# Reshaping a minibinder against a MarR family regulator

The target is a DNA-binding MarR family transcriptional regulator.

Target sequence: MTTTDGDAMLDAVGAAFSRLRRGALLRVENPVPRKDMTRTLVLNLIEEGPESQRREVTVGVVAERLGVDPSVASRMVSDCIASGYLVRAASQRDGRRTVLELTAAGRAMLDRFRAHQRQAFEFITRDWSRGERMEFARLLLKYVDALAELRPDDADPGDDARPAGAGPGVAGRQSGMPAAAKLE

Starting binder: SGFTAKEAKKILRKLKRMKLRQMSQMAKEGEGDEDFEDEMDELYEFFSILISVIEEYIKYLEEEEEEEEQ

Structure prediction before any mutation:
């Protein structure tokens, strides 16, 4: 694959992915209303739960994970509550703290989203063999893994106890940052 | 010559982090713009389809691993 044709194909891959990112919305049976698509960002965070058992999902966690101001996160959460998808509950760790929990309706909405996306892929690939679908999935996973290594924020360096040196970002240590965070 | 279910799940988490980061970035850049919501919906669907594909593959891997002798 070092020919000029191979190089042209590789150059085109980036543009193809950009077009896929901006691709037309797929229309399949049981589409989710547009207003509910934004709500699913919040609901998915709640369904996934905290990254550790010590961190329940609060409005503050939503703001942090979405990278939005706390007031924006609060409005998004309030909209989900008003729509019947979330409730506030008392924290099991600190009864004065308010945490967020999915209602049955919220879980059902997420299930419909998942089914919609599965149906979309099945429709697009309806003429593919099962083997072709699995091979595509395998190669996609391989590509995602490689892509994630290019951005430390997308990698999962956190709680899996990887040494600090397992994350490529340590190569940029400067200014005598203390080694107090080194893991052992 | 593939992934284990555990390895695939770790990579799926990376994809979900990419989704969240890009969706959050787009939301910050387009705050208050109605046309921007359509772009958000398209990006959301794009990532969600990819996640669904990988989730099906993980189910396949789990079934293969369960069928191996215990």
């Amino acid at each position: 694959m070092t020919t000029t044709d191979g190089d042209a194909m590789l150059d085109a891959v980036g543009a193809a992915f950009s077009r896929l990112r901006r691709g037309a919305l797929l229309r399949v049976e049981n589409p989710v209303p547009r207003k509910d698509m934004t709500r699913t960002l919040v609901l998915n965070l709640i369904e996934e739960g905290p990254e550790s058992q010590r961190r329940e999902v609060t409005v503050g966690v939503v703001a942090e994970r979405l990278g939005v101001d706390p007031s924006v996160a609060s409005r998004m959460v309030s909209d989900c509550i008003a729509s019947g998808y979330l409730v506030r509950a008392a924290s099991q760790r600190d009864g004065r703290r308010t945490v967020l929990e999915l209602t049955a309706a919220g879980r059902a909405m997420l299930d419909r989203f998942r089914a919609h996306q599965r149906q979309a892929f099945e429709f697009i690939t309806r003429d593919w063999s099962r083997g072709e679908r699995m091979e595509f999935a395998r190669l996609l996973l391989k590509y995602v893994d490689a892509l994630a290594e290019l951005r430390p924020d997308d990698a999962d360096p956190g709680d899996d106890a990887r040494p600090a040196g397992a994350g490529p970002g340590v190569a940029g240590r400067q200014s005598g940052m203390p080694a107090a965070a080194k893991l052992e | 010559s593939g992934f284990t279910a555990k390895e695939a799940k770790k990579i799926l988490r990376k994809l979900k982090r990419m989704k969240l980061r890009q969706m959050s970035q787009m939301a910050k850049e387009g705050e208050g713009d109605e046309d921007f919501e359509d772009e958000m919906d398209e990006l959301y669907e794009f990532f969600s389809i990819l996640i669904s594909v990988i989730e099906e593959y993980i189910k396949y891997l789990e079934e293969e691993e369960e069928e191996e002798e215990q």

Every structure and outcome here is computed, with no measured affinity behind it.

## The binder's loop and helical contacts

The first mutant is E31Q, and neither it nor the starting sequence is predicted to be the better binder. This residue sits in the loop between the binder's helices and makes no lasting target contact as either glutamate or glutamine. The parent sequence stays.

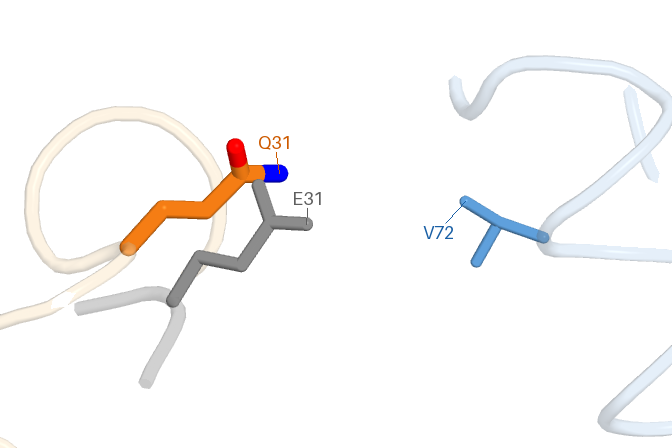
E31Q near target V72, with the old side chain gray, the new one orange and target residues blue. Only one of the repeated predictions is pictured each time, with dashes for its possible hydrogen bonds; the text goes by what most predictions agree on, which may be fewer bonds.

The model says M23F, L50F and V53T together weaken the interface drastically. In the parent, helix 1's M23 grazes target L41, while on helix 2, L50 rests on target L140 and V53 nestles among target F121, F136, A137 and L140. The mutant cannot be placed reliably and is dropped. Added bulk or a hydroxyl in that greasy patch could be responsible, but no swap is isolated.

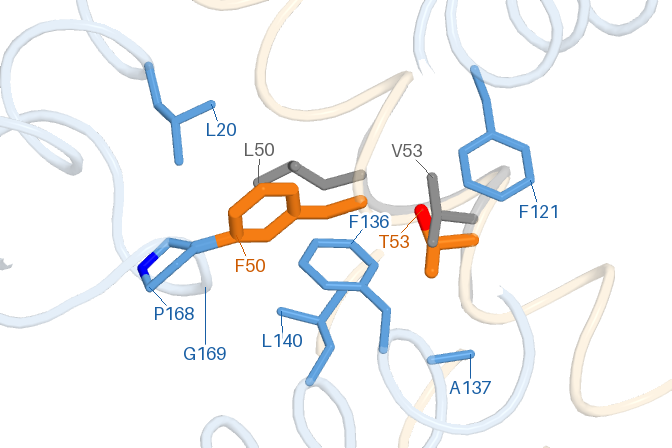
V53T and L50F with target L20, F121, F136, A137 and L140.

As I read the prediction, M18L with M40I and E42L is a loss for binding. The pose shifts, and helix 1's residue 18 trades target L147, A148 and D154 for R151. On helix 2, I40 only brushes target R34, and L42 leaves target L25. Binder K14 also loses its salt bridges to target D145 and E149, which may contribute. The parent is kept.

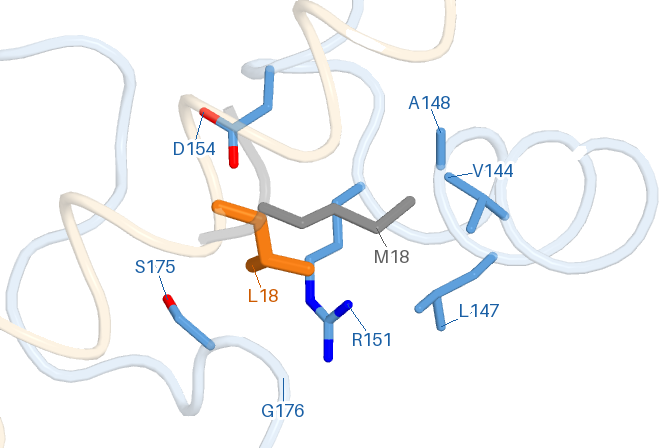
M18L with target V144, L147, A148, R151 and D154.

For M18F with Y44H, the model returns improved binding. The pose shifts again, and F18 has no steady partner. On helix 2, H44 keeps the tyrosine's hydrogen bond to target T40 and contact with L41, adding a bond to the L41 backbone and packing against M37 and F113. Binder D41 also gains a hydrogen bond to target T38. The smaller polar ring plausibly seats this helix better, though I cannot separate the swaps. Both enter the parent sequence.

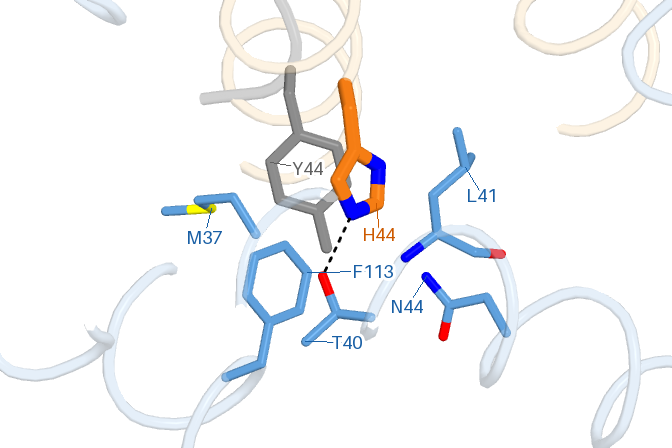
Y44H with target M37, T40, L41, N44 and F113.

## Around target R65 and R118

Between the parent and S24Q, the mutant is the better predicted binder. The serine, on helix 1, hardly reaches the target. Glutamine hydrogen-bonds to the backbone of target E64 and R65 and lies against R65 and G67. Binder A27 now meets target G67, and binder E31 engages target V68 and D69. The longer amide seems to bridge a gap and draw in its neighbors. Q24 is carried forward.

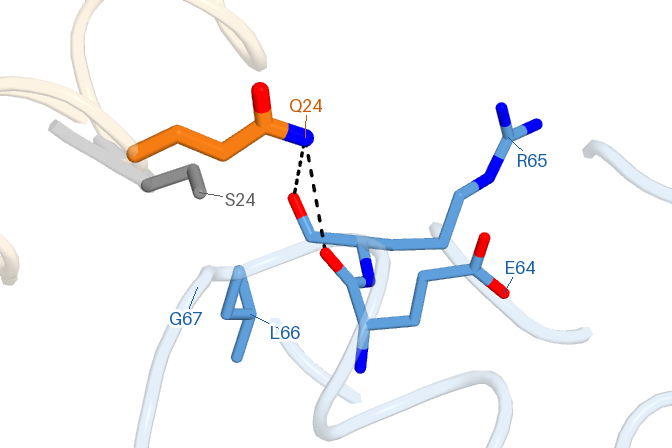
S24Q with target E64, R65, L66 and G67.

According to the model, S52Q leaves the interface about as strong as before. This helix 2 serine already touches target Q117 and R118. Glutamine adds R114, while binder L20 slips off target R65. The extra reach brings no evident benefit, so serine stays.

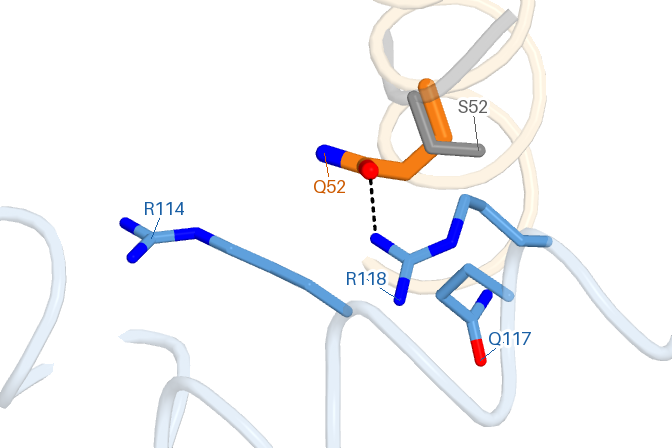
S52Q with target R114, Q117 and R118.

I read E56D as a predicted non-event for binding. Either acid, at this spot on helix 2, lies against target R118 and forms a salt bridge, suggesting that the pairing tolerates a shorter side chain. Binder L20 again loses target R65, and the parent is unchanged.

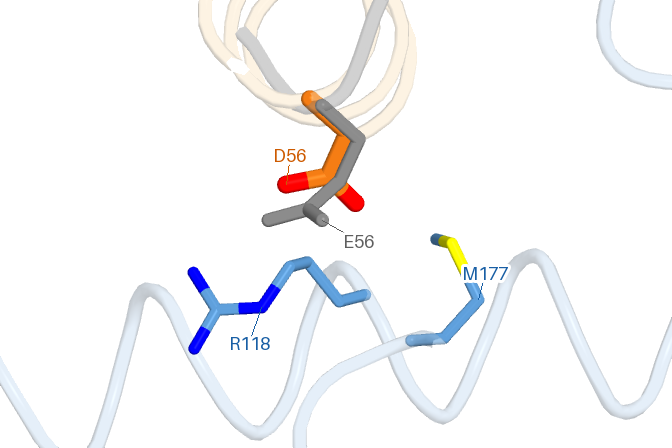
E56D with target R118 and M177.

## The target's L141 to R151 stretch and the binder's middle

The modelled result for F3Y, I11T and R21E is improved binding. In the binder's N-terminal loop, Y3 gives up target R138 but stays against L141 and K142, adding hydrogen bonds to their backbone and to D145. On helix 1, T11 keeps the isoleucine's packing on target L141, V144 and D145 and also hydrogen-bonds to D145. Binder R21 had paired with target D154 but sat near the like-charged R151, with which E21 now forms a salt bridge. Each change makes chemical sense, but the credit belongs to the set, which joins the parent.

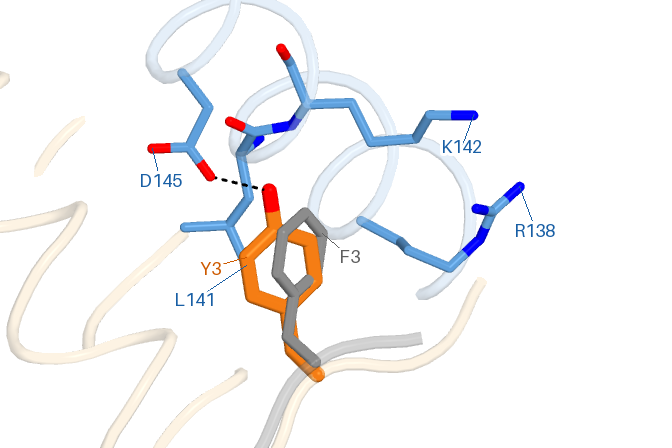
F3Y with target R138, L141, K142 and D145.

Set against this parent, M23I with E45Q is predicted to bind neither better nor worse. On helix 1, I23 keeps target L41 and adds L66. On helix 2, Q45 preserves the packing on target L25 and M37 and the hydrogen bond from its own backbone to Q117, none of which requires a charge. Neither swap is kept.

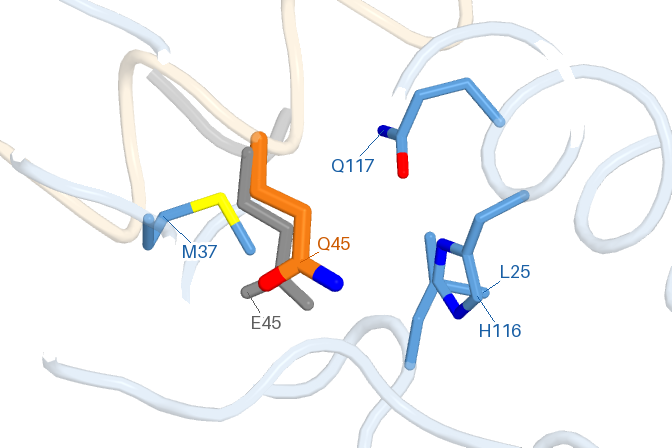
E45Q with target L25, M37, H116 and Q117.

The model has T11R weakening the interface. Arginine makes a salt bridge with target D145 but loses the threonine's contact with L141. Binder A8 also leaves target L141, and binder Y3 trades packing on target K142 for R138. The long side chain probably disturbs a snug corner, and T11 stays.

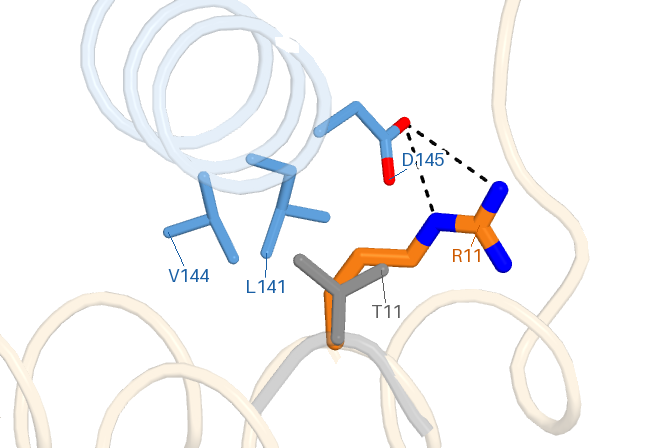
T11R with target L141, V144 and D145.

To my eye, the prediction for E31Q, I49L and S52Q amounts to no real change in binding. Loop residue 31, now at the interface, keeps target V68 and its bond to the D69 backbone, and adds one to the G67 backbone. On helix 2, L49 retains target F121 but loses Q117 and A120, while Q52 adds target R118. Gains and losses may cancel, and the parent stands.

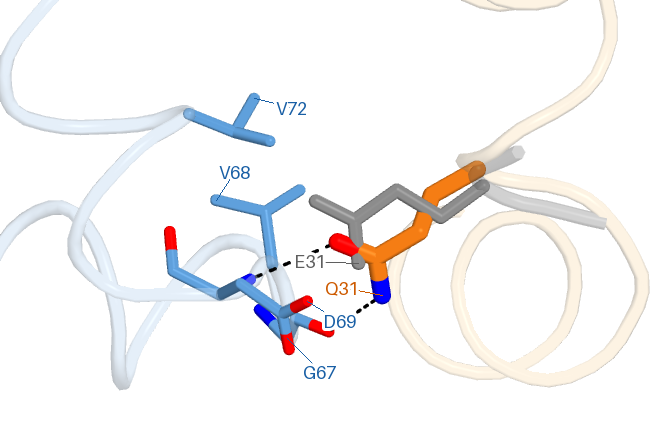
E31Q with target G67, V68, D69 and V72.

For T11K, the model gives impaired binding. Lysine pairs with target D145 but loses both L141 and V144. Binder A8 again leaves target L141, and binder Y3 loses its bond to that residue's backbone. With both basic residues faring worse, I infer that compact packing is worth more here than a salt bridge. Threonine remains.

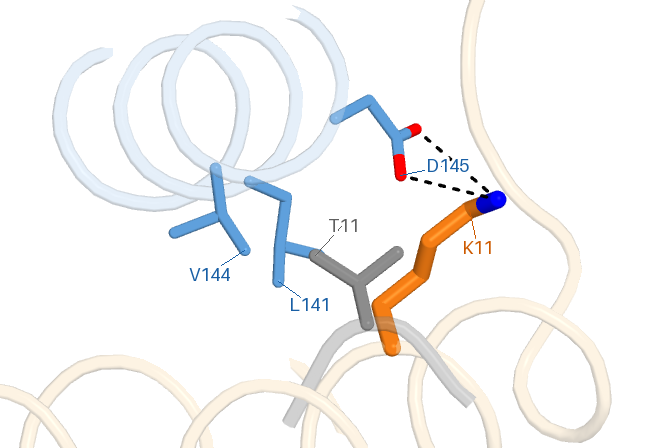
T11K with target L141, V144 and D145.

## Along helix 2 and its neighbors

Of the parent and the R17E, E21V, Y57V mutant, the parent is the better predicted binder and is retained. On helix 1, previously idle residue 17 gains a salt bridge to target R65, while V21 forfeits the one to target R151. On helix 2, Y57 had spread over target M134, A137, R138 and L141, whereas valine reaches only A137. Binder V53 also loses target F136. The lost ring and lost charge pair are both plausible causes.

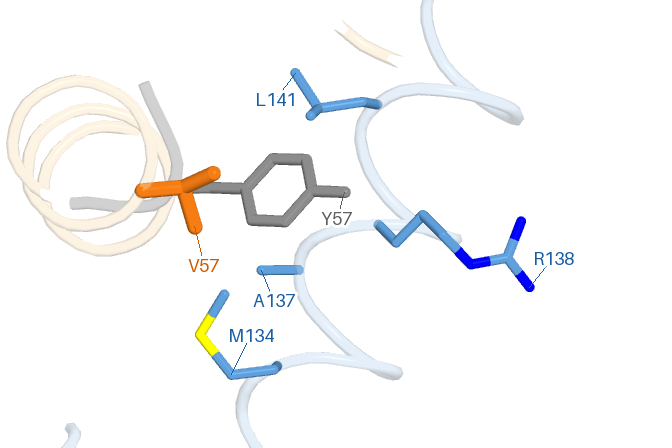
Y57V with target M134, A137, R138 and L141.

The model says D41I leaves binding essentially intact. This helix 2 aspartate touches target M37 and hydrogen-bonds to T38. Isoleucine loses T38 but lies against R34 and M37, so packing may compensate for the polar contact. D41 stays.

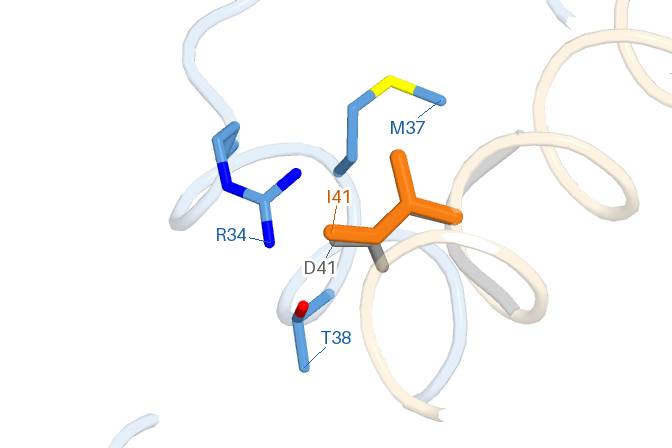
D41I with target R34, M37 and T38.

As I see it, E42K, E45Q and S52Q, all on helix 2, are together neutral for predicted binding. Residue 42 only skims the target near R21 with either charge. Q45 loses target L25 but keeps M37 and Q117, and Q52 extends to target R114 and R118. These sites appear tolerant, and the parent is kept.

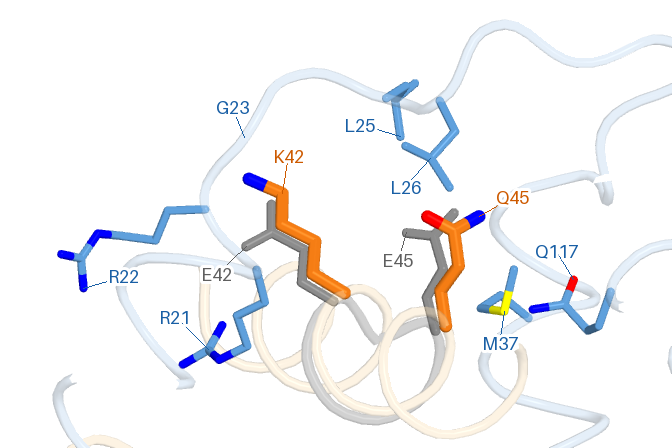
E45Q and E42K with target R21, R22, G23, L25, L26, M37 and Q117.

## What the target asks of a binder

The best design carries F3Y, I11T, M18F, R21E, S24Q and Y44H. It has a confidently modelled interface and is predicted to bind far better than the start.

Final binder: SGYTAKEAKKTLRKLKRFKLEQMQQMAKEGEGDEDFEDEMDELHEFFSILISVIEEYIKYLEEEEEEEEQ

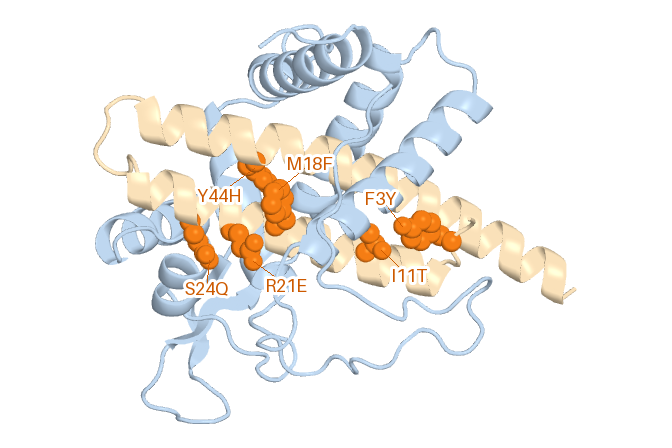
The final complex, with the target pale blue, the binder pale orange and side chains that differ from the start as orange spheres.

The predictions favor a hydrophobic face on helix 2. Binder F46 covers target F17 and L20, while binder I49, L50, V53, I54 and Y57 cover the patch formed by target F121 and M134 through L141. Further along the same helix, histidine at binder position 44 offers both packing and hydrogen bonds around target T40 and L41.

Around that face, they favor polar groups with the right reach. The clearest case is glutamine at binder position 24, bonding to the target backbone near R65. Binder Y3 and a compact T11 supply hydroxyls to target D145, and acids at binder positions 21 and 56 meet target R151 and R118, although the gains at 3, 11 and 21 are seen only together. Binder positions 31, 41, 42, 45 and 52 accept the alternatives tried in mutants with unchanged predicted binding, apart from L42, which appears only in a weaker combination.

The predictions argue against long basic side chains at binder position 11. They also suggest caution with added bulk at 23 and 50, polarity at 53, and loss of the acid at 21 or the ring at 57, each tested only alongside other swaps. A new salt bridge is unlikely to help here if it costs the packing around target L141.